Design review of a minibinder against a GNAT family N-acetyltransferase

The starting design was a 64-residue minibinder that lay across a GNAT family N-acetyltransferase from Bacillaceae, using three helices, a long loop and a short strand. Every structure and binding verdict here came from prediction, not measurement.

Target sequence: MLFQIVNLFPIIAEIDGKPASISGMALFKRPPYPENPQGLEAYILNMYTLPEYRGKGLAGKLLECCIEESKQSGVKRIWLHATEAGEPLYAKMGFIKKNNEMEKFLQEGSKESTPSIQ

Starting binder: SKKEKFKEILSYIAKEVESDIKKGKPYIEGIKQSPEQALENLKSIINGPSSNYEELEKSIRKIN

Co-folded model of the target and the binder:
Amino acid sequence: MLFQIVNLFPIIAEIDGKPASISGMALFKRPPYPENPQGLEAYILNMYTLPEYRGKGLAGKLLECCIEESKQSGVKRIWLHATEAGEPLYAKMGFIKKNNEMEKFLQEGSKESTPSIQ
Amino acid sequence: SKKEKFKEILSYIAKEVESDIKKGKPYIEGIKQSPEQALENLKSIINGPSSNYEELEKSIRKIN
Repeated sequence: MLFQIVNLFPIIAEIDGKPASISGMALFKRPPYPENPQGLEAYILNMYTLPEYRGKGLAGKLLECCIEESKQSGVKRIWLHATEAGEPLYAKMGFIKKNNEMEKFLQEGSKESTPSIQ
Repeated sequence: SKKEKFKEILSYIAKEVESDIKKGKPYIEGIKQSPEQALENLKSIINGPSSNYEELEKSIRKIN
């Protein structure tokens, strides 16, 4: 596997000059493909809202910011691993659940290769 | 400096995540990720190279 991981890029929501919520984007580059000629992808993580700001829909607003920043950076694929409870939020934002992803966690002594990401 | 201010914001958030973990009420919204890993991600940014801070003005988004 030849992957280039760029860095974790945080997106922080502020309300009245105070931090309220944070998300992060792990930006990485993979071999190009027709839908993504630059091979740039973003993986969404760290959707954390501070206690006094919970229940206000900030996760959705932060996700919009992540999508916009990704577009401006030339990212063509944004993905994440959702909980069951989170699926409606991400589906409303245009994410499509992929049921054909397969993963294997490697343990000591395993000889199998990790599949490519698409 | 803006770099120092941003680092203070991240450190504040990291401290709040750590507090939530200790209270048994961590809040990661809709993402399959342990709160402990979310905390380590924040520390990685805080303690990482200064190139992590070169585009930090893009990171702050004001919400009405």

The binder's first helix ran over the target's Pro10, Ile12, Pro19 and Tyr48, with binder Asp20 forming a salt bridge to target Arg54. The long loop followed the target's Met47, His81 and Tyr90, and the second helix met its Leu8 and Asn46. The binder's tail, from the end of the third helix through the strand, paired backbone to backbone with target Ile12 and Glu14. Each trial made swaps in the parent, meaning the best binder so far.

Trial 1 swapped tyrosine 12 to phenylalanine and arginine 61 to phenylalanine, which pushed predicted binding downward. In the first helix, Phe12 still lay against target Pro19 and Leu50. On the strand, Phe61 kept the backbone pairing but gave up arginine's salt bridge to target Glu69. That was the likelier cost, though the swaps were not separated. The parent stayed.

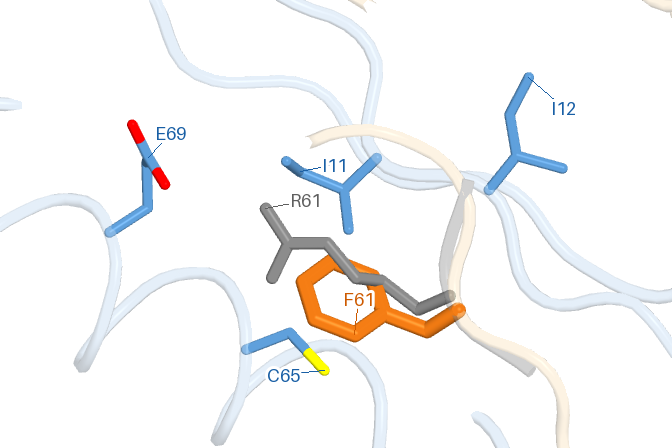
Arginine 61 to phenylalanine, with the old side chain gray, the new one orange, and target Ile11, Ile12, Cys65 and Glu69 blue. Each close-up shows one of several predicted models, with close polar atoms joined by dashes; the discussion ignores those that don't recur across predictions.

Trial 2 compared isoleucine 45 to tryptophan plus lysine 58 to tyrosine with the parent; the computed outcome was flat for binding. In the second helix, Trp45 kept target Pro10 and traded Leu8 for Asn46. In the third, Tyr58 only grazed the target, as lysine had. The larger rings brought no evident benefit and were not kept.

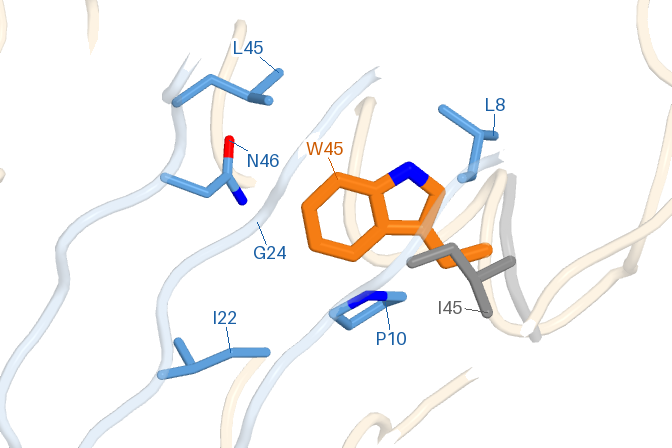
Isoleucine 45 to tryptophan, with target Leu8, Pro10, Ile22 and Asn46.

Trial 3, asparagine 52 to leucine with arginine 61 to methionine, weakened predicted binding to the target. Position 52, in the third helix, made no lasting contact in either form. Met61 retained the backbone bonds and touched target Cys65, but lost Ile11 and the Glu69 salt bridge, again suggesting a role for the positive charge. Both swaps were dropped.

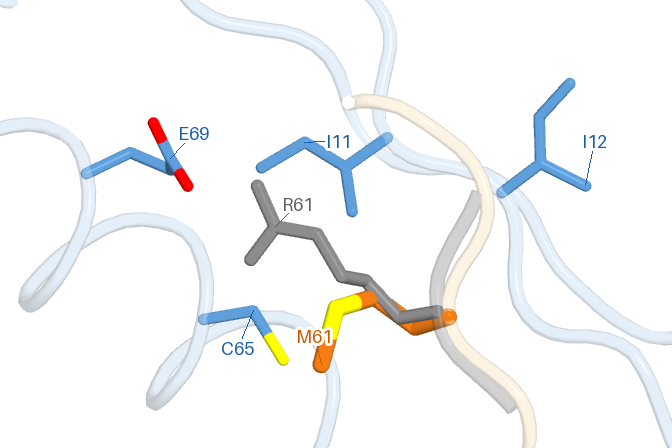
Arginine 61 to methionine, with target Ile11, Ile12, Cys65 and Glu69.

In trial 4 the change was serine 59 to glutamate, and the binder's modelled hold became looser. At the end of the third helix, serine had hydrogen-bonded to the backbone of target Pro10. Glutamate, lacking that hydroxyl, kept only the backbone pairing with target Ile12, and binder Glu16 also lost its bond to target Tyr48. A carboxylate probably offered this largely nonpolar spot nothing in return. Serine stayed.

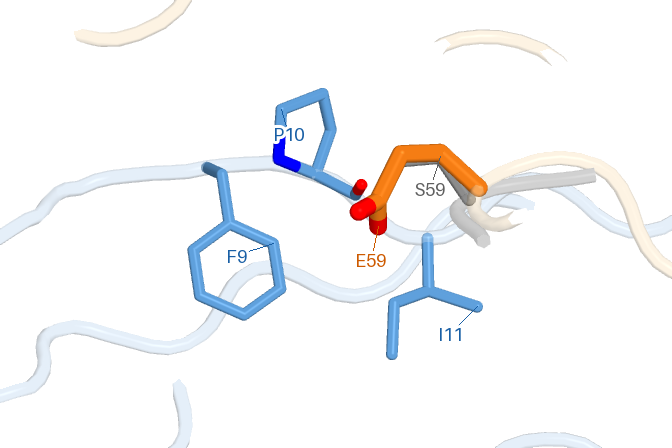
Serine 59 to glutamate, with target Phe9, Pro10 and Ile11.

Trial 5 swapped glutamine 33 to tryptophan and arginine 61 to isoleucine, pushing predicted binding sharply downward. In the loop, Trp33 rested on target Tyr43, Leu45 and Asn46 but lost glutamine's hydrogen bonds to Asn46. Ile61 lost the bridge to target Glu69. Removing polar links at both sites may explain the size of the drop, and the parent stood.

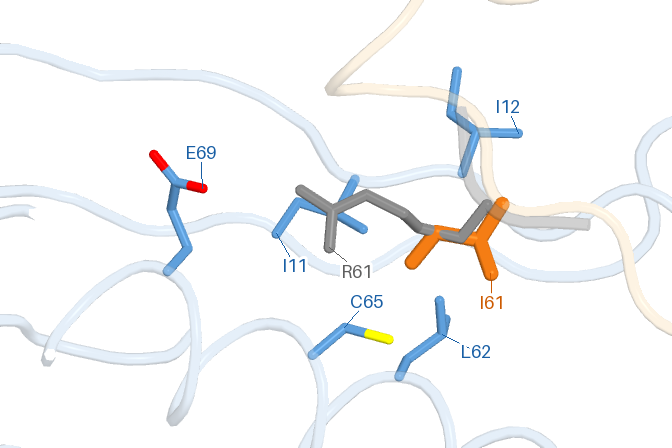
Arginine 61 to isoleucine, with target Ile11, Leu62, Cys65 and Glu69.

Trial 6 set aspartate 20 to glutamate plus alanine 38 to methionine against the parent; the computed outcome was positive for binding. Glu20 preserved aspartate's links to target Tyr48 and Arg54. In the second helix, Met38 exchanged a backbone hydrogen bond to target Asn46 for packing against Asn46 and Tyr48. Better filling of that surface was a plausible cause, but neither swap was tested alone. Both entered the new parent.

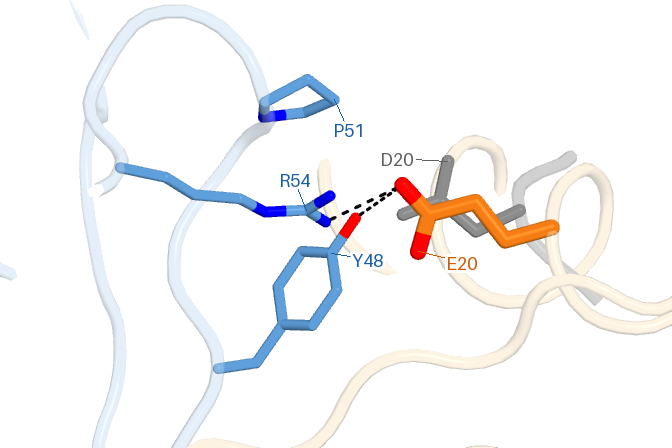
Aspartate 20 to glutamate, with target Tyr48, Pro51 and Arg54.

Trial 7, glutamate 29 to leucine with methionine 38 to glycine, greatly weakened predicted binding. In the loop, Leu29 lost the hydrogen bond to target Thr49 and the backbone pairing with Met47. Gly38 recovered a backbone bond to target Asn46 but shed methionine's packing, and binder Tyr27 came away from target Thr49 and Arg54. Either swap could have contributed, and neither was kept.

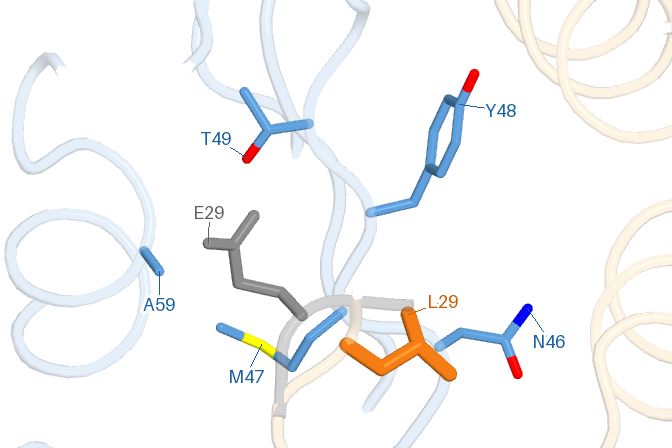
Glutamate 29 to leucine, with target Met47, Tyr48, Thr49 and Ala59.

In trial 8 the changes were glutamate 29 to phenylalanine and isoleucine 31 to tyrosine, and the modelled hold became much looser. Phe29 merely brushed target Tyr90, abandoning glutamate's contacts with Met47, Thr49 and Ala59. Nearby, Tyr31 kept isoleucine's partners and added target Ile44, so position 29 seemed the more probable cause. The parent was unchanged.

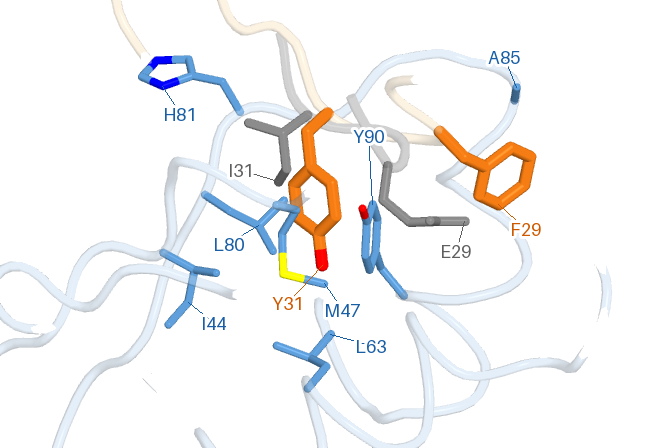
Glutamate 29 to phenylalanine and isoleucine 31 to tyrosine, with target Ile44, Met47, Leu80 and Tyr90.

Trial 9 swapped isoleucine 9 to leucine, which pushed predicted binding upward. Both side chains sat on target Ile12 and Pro19, and binder Ile13, a turn along the first helix, gained contact with those same residues. Moving the side-chain branch away from the backbone may have let the helix settle better, although the contacts at position 9 showed no difference. Leu9 was carried forward.

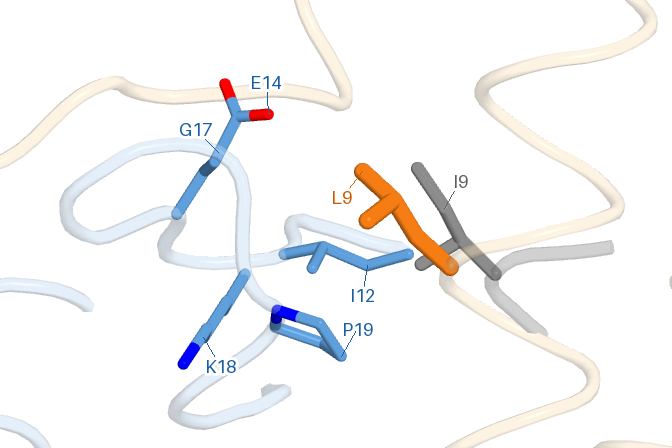
Isoleucine 9 to leucine, with target Ile12, Glu14, Lys18 and Pro19.

Trial 10 compared glutamate 20 to asparagine with the parent; the computed outcome was flat. Asn20 kept the hydrogen bond to target Tyr48 but lost the packing there and the salt bridge to Arg54. That bridge appeared dispensable, or was offset by new bonds from binder Lys5 and Glu29 to the target's backbone. Glu20 remained.

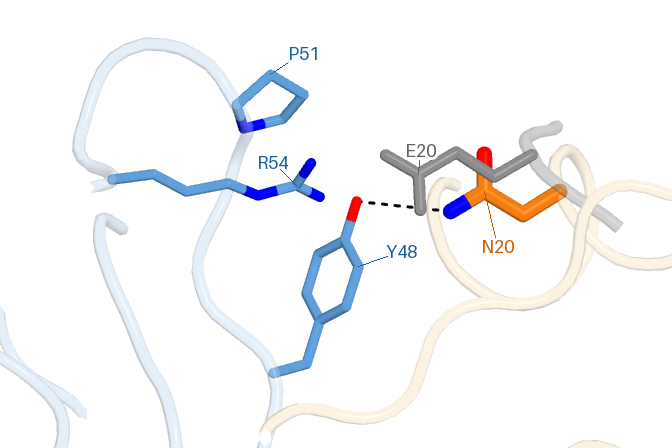
Glutamate 20 to asparagine, with target Tyr48, Pro51 and Arg54.

Trial 11, valine 17 to isoleucine, left predicted binding about as it was. Either residue leaned from the first helix onto target Tyr48, and the extra carbon found no new partner. Valine was retained.

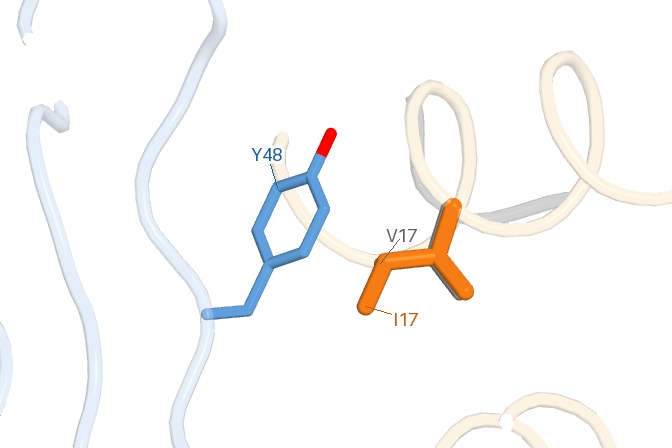
Valine 17 to isoleucine, with target Tyr48.

In trial 12 the change was glutamate 29 to isoleucine, and the modelled hold became far looser. Ile29 only skimmed target Tyr90, losing the hydrogen bonds to Met47, Thr49 and Tyr90, while binder Gln33 lost a bond to target Asn46. This lone swap showed that changing position 29 was enough for a large predicted loss. With the leucine and phenylalanine variants, it suggested that glutamate's polar tip helped seat the loop. The swap was discarded.

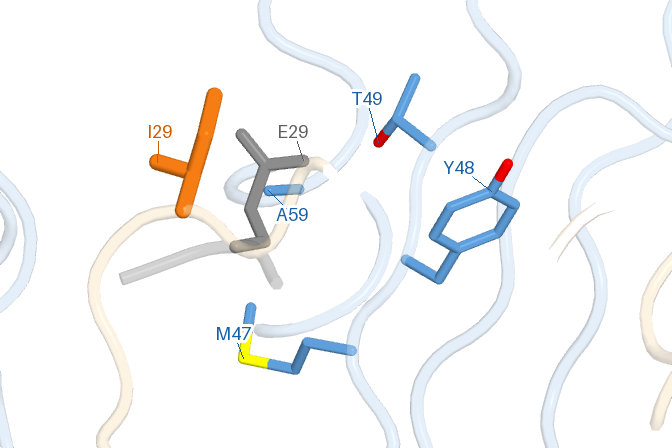
Glutamate 29 to isoleucine, with target Met47, Tyr48, Thr49 and Ala59.

Trial 13 swapped tyrosine 12 to glutamate and asparagine 41 to aspartate, moving predicted binding essentially nowhere. Glu12 stayed on target Pro19 but left Leu50. In the second helix, Asp41 reproduced asparagine's packing and its hydrogen bond to target Asn46, as their similar shapes would allow. Neither was adopted.

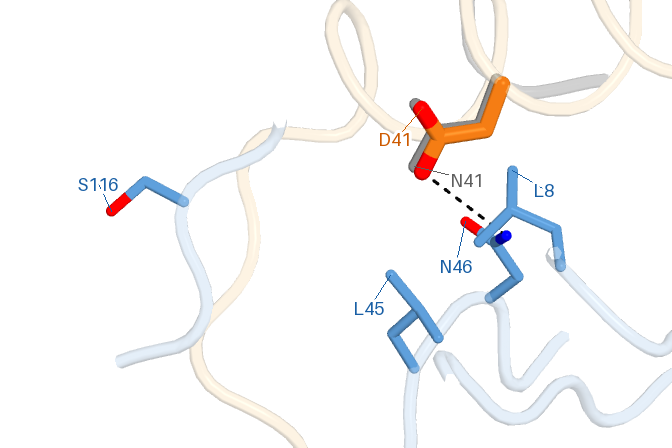
Asparagine 41 to aspartate, with target Leu8, Leu45 and Asn46.

Trial 14 set serine 59 to methionine plus isoleucine 63 to phenylalanine against the parent; the computed outcome was positive for binding. Like glutamate earlier, Met59 lost serine's bond to target Pro10, but it lay against Phe9 and Pro10 in exchange. Near the binder's end, Phe63 kept target Ala13 and Ile15 and also reached Lys61 and Leu62. Added nonpolar contact on both sides of the strand probably helped, though the credit could not be divided. Both swaps joined the parent.

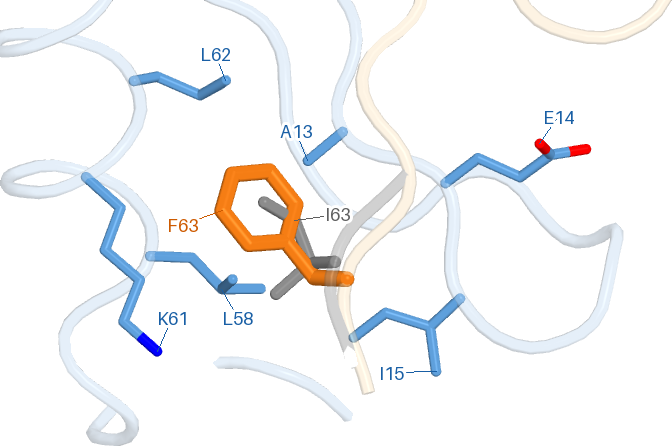
Isoleucine 63 to phenylalanine, with target Ala13, Ile15, Lys61 and Leu62.

Trial 15, glutamate 20 to asparagine with tyrosine 27 to glycine, severely weakened predicted binding. Asn20 again lost the bridge to target Arg54. In the loop, the tyrosine ring had covered target Tyr48, Thr49 and Arg54, whereas glycine hardly reached the surface. Since Asn20 alone had been tolerated in an earlier parent, the missing ring, perhaps with a floppier loop, was the likely cause. Both swaps were rejected.

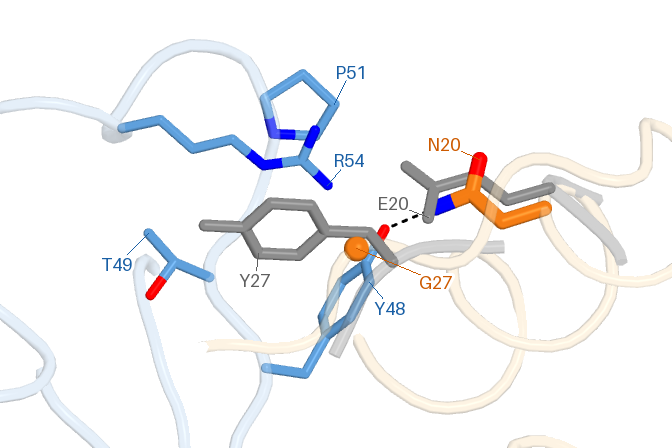
Glutamate 20 to asparagine and tyrosine 27 to glycine, with target Tyr48, Thr49, Pro51 and Arg54.

In trial 16 the changes were glutamate 16 to methionine and isoleucine 28 to threonine, and the modelled hold was neither tighter nor looser. In the first helix, Met16 covered target Tyr48, Leu50 and Pro51 just as glutamate had. Loop position 28 went from no stable contact to a faint one with target Met47. The parent stayed.

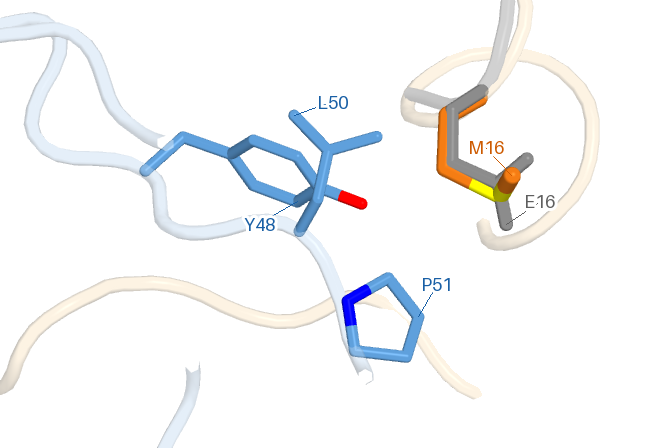
Glutamate 16 to methionine, with target Tyr48, Leu50 and Pro51.

Trial 17 swapped isoleucine 28 to threonine and isoleucine 45 to leucine, pushing predicted binding neither up nor down. Position 28 stayed off the target, and Leu45 took over isoleucine's contacts with target Leu8 and Pro10, apparently an even hydrophobic exchange. Neither swap was kept.

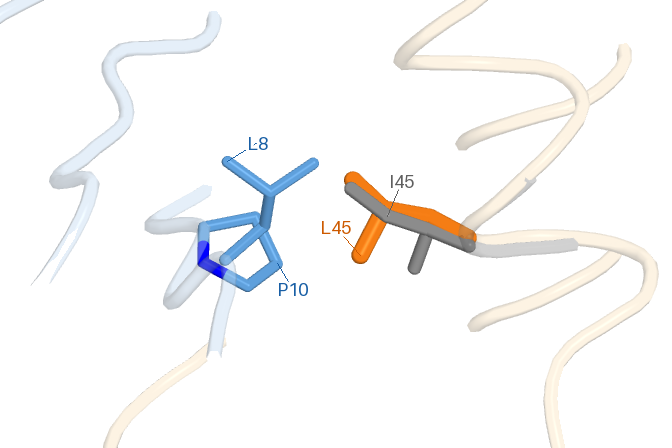
Isoleucine 45 to leucine, with target Leu8 and Pro10.

The best design was the one from trial 14, carrying Leu9, Glu20, Met38, Met59 and Phe63. It was predicted to bind far better than the start, with a confidently modelled interface.

Final binder: SKKEKFKELLSYIAKEVESEIKKGKPYIEGIKQSPEQMLENLKSIINGPSSNYEELEKMIRKFN

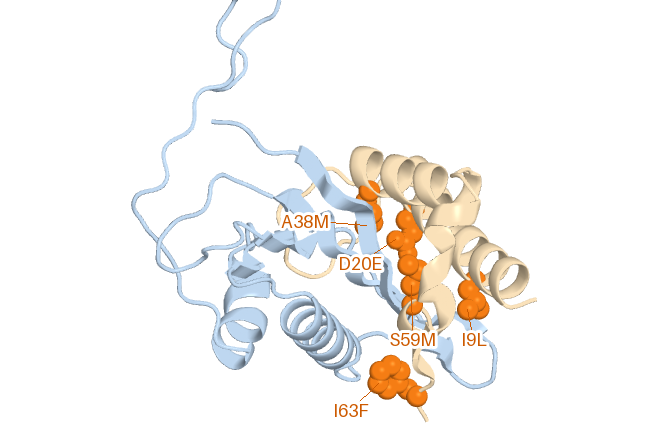
The final complex, with the target pale blue, the binder pale orange, and the side chains that differ from the start as orange spheres.

Overall, the predictions favored a binder that kept its loop and strand anchors and added nonpolar packing around them. In the loop, that meant Glu29 bonding to target Thr49 and, probably, a ring at position 27 over target Tyr48 and Arg54. Evidence from paired swaps also supported a hydrogen-bonding Gln33 facing target Asn46, and a positive Arg61 reaching target Glu69 from the paired strand. For packing, they favored leucine at position 9 on target Ile12 and Pro19. They also favored Met38 on target Asn46 and Tyr48, tested together with Glu20, and the combination of Met59 on target Phe9 and Pro10 with Phe63 between target Ile15 and Leu62.

Binder positions 16, 17, 28, 41 and 45 tolerated the swaps tried without a predicted gain. The predictions argued most clearly against a hydrophobic residue at position 29 and against glutamate at 59, and less directly against glycine at 27, tryptophan at 33 or an uncharged side chain at 61.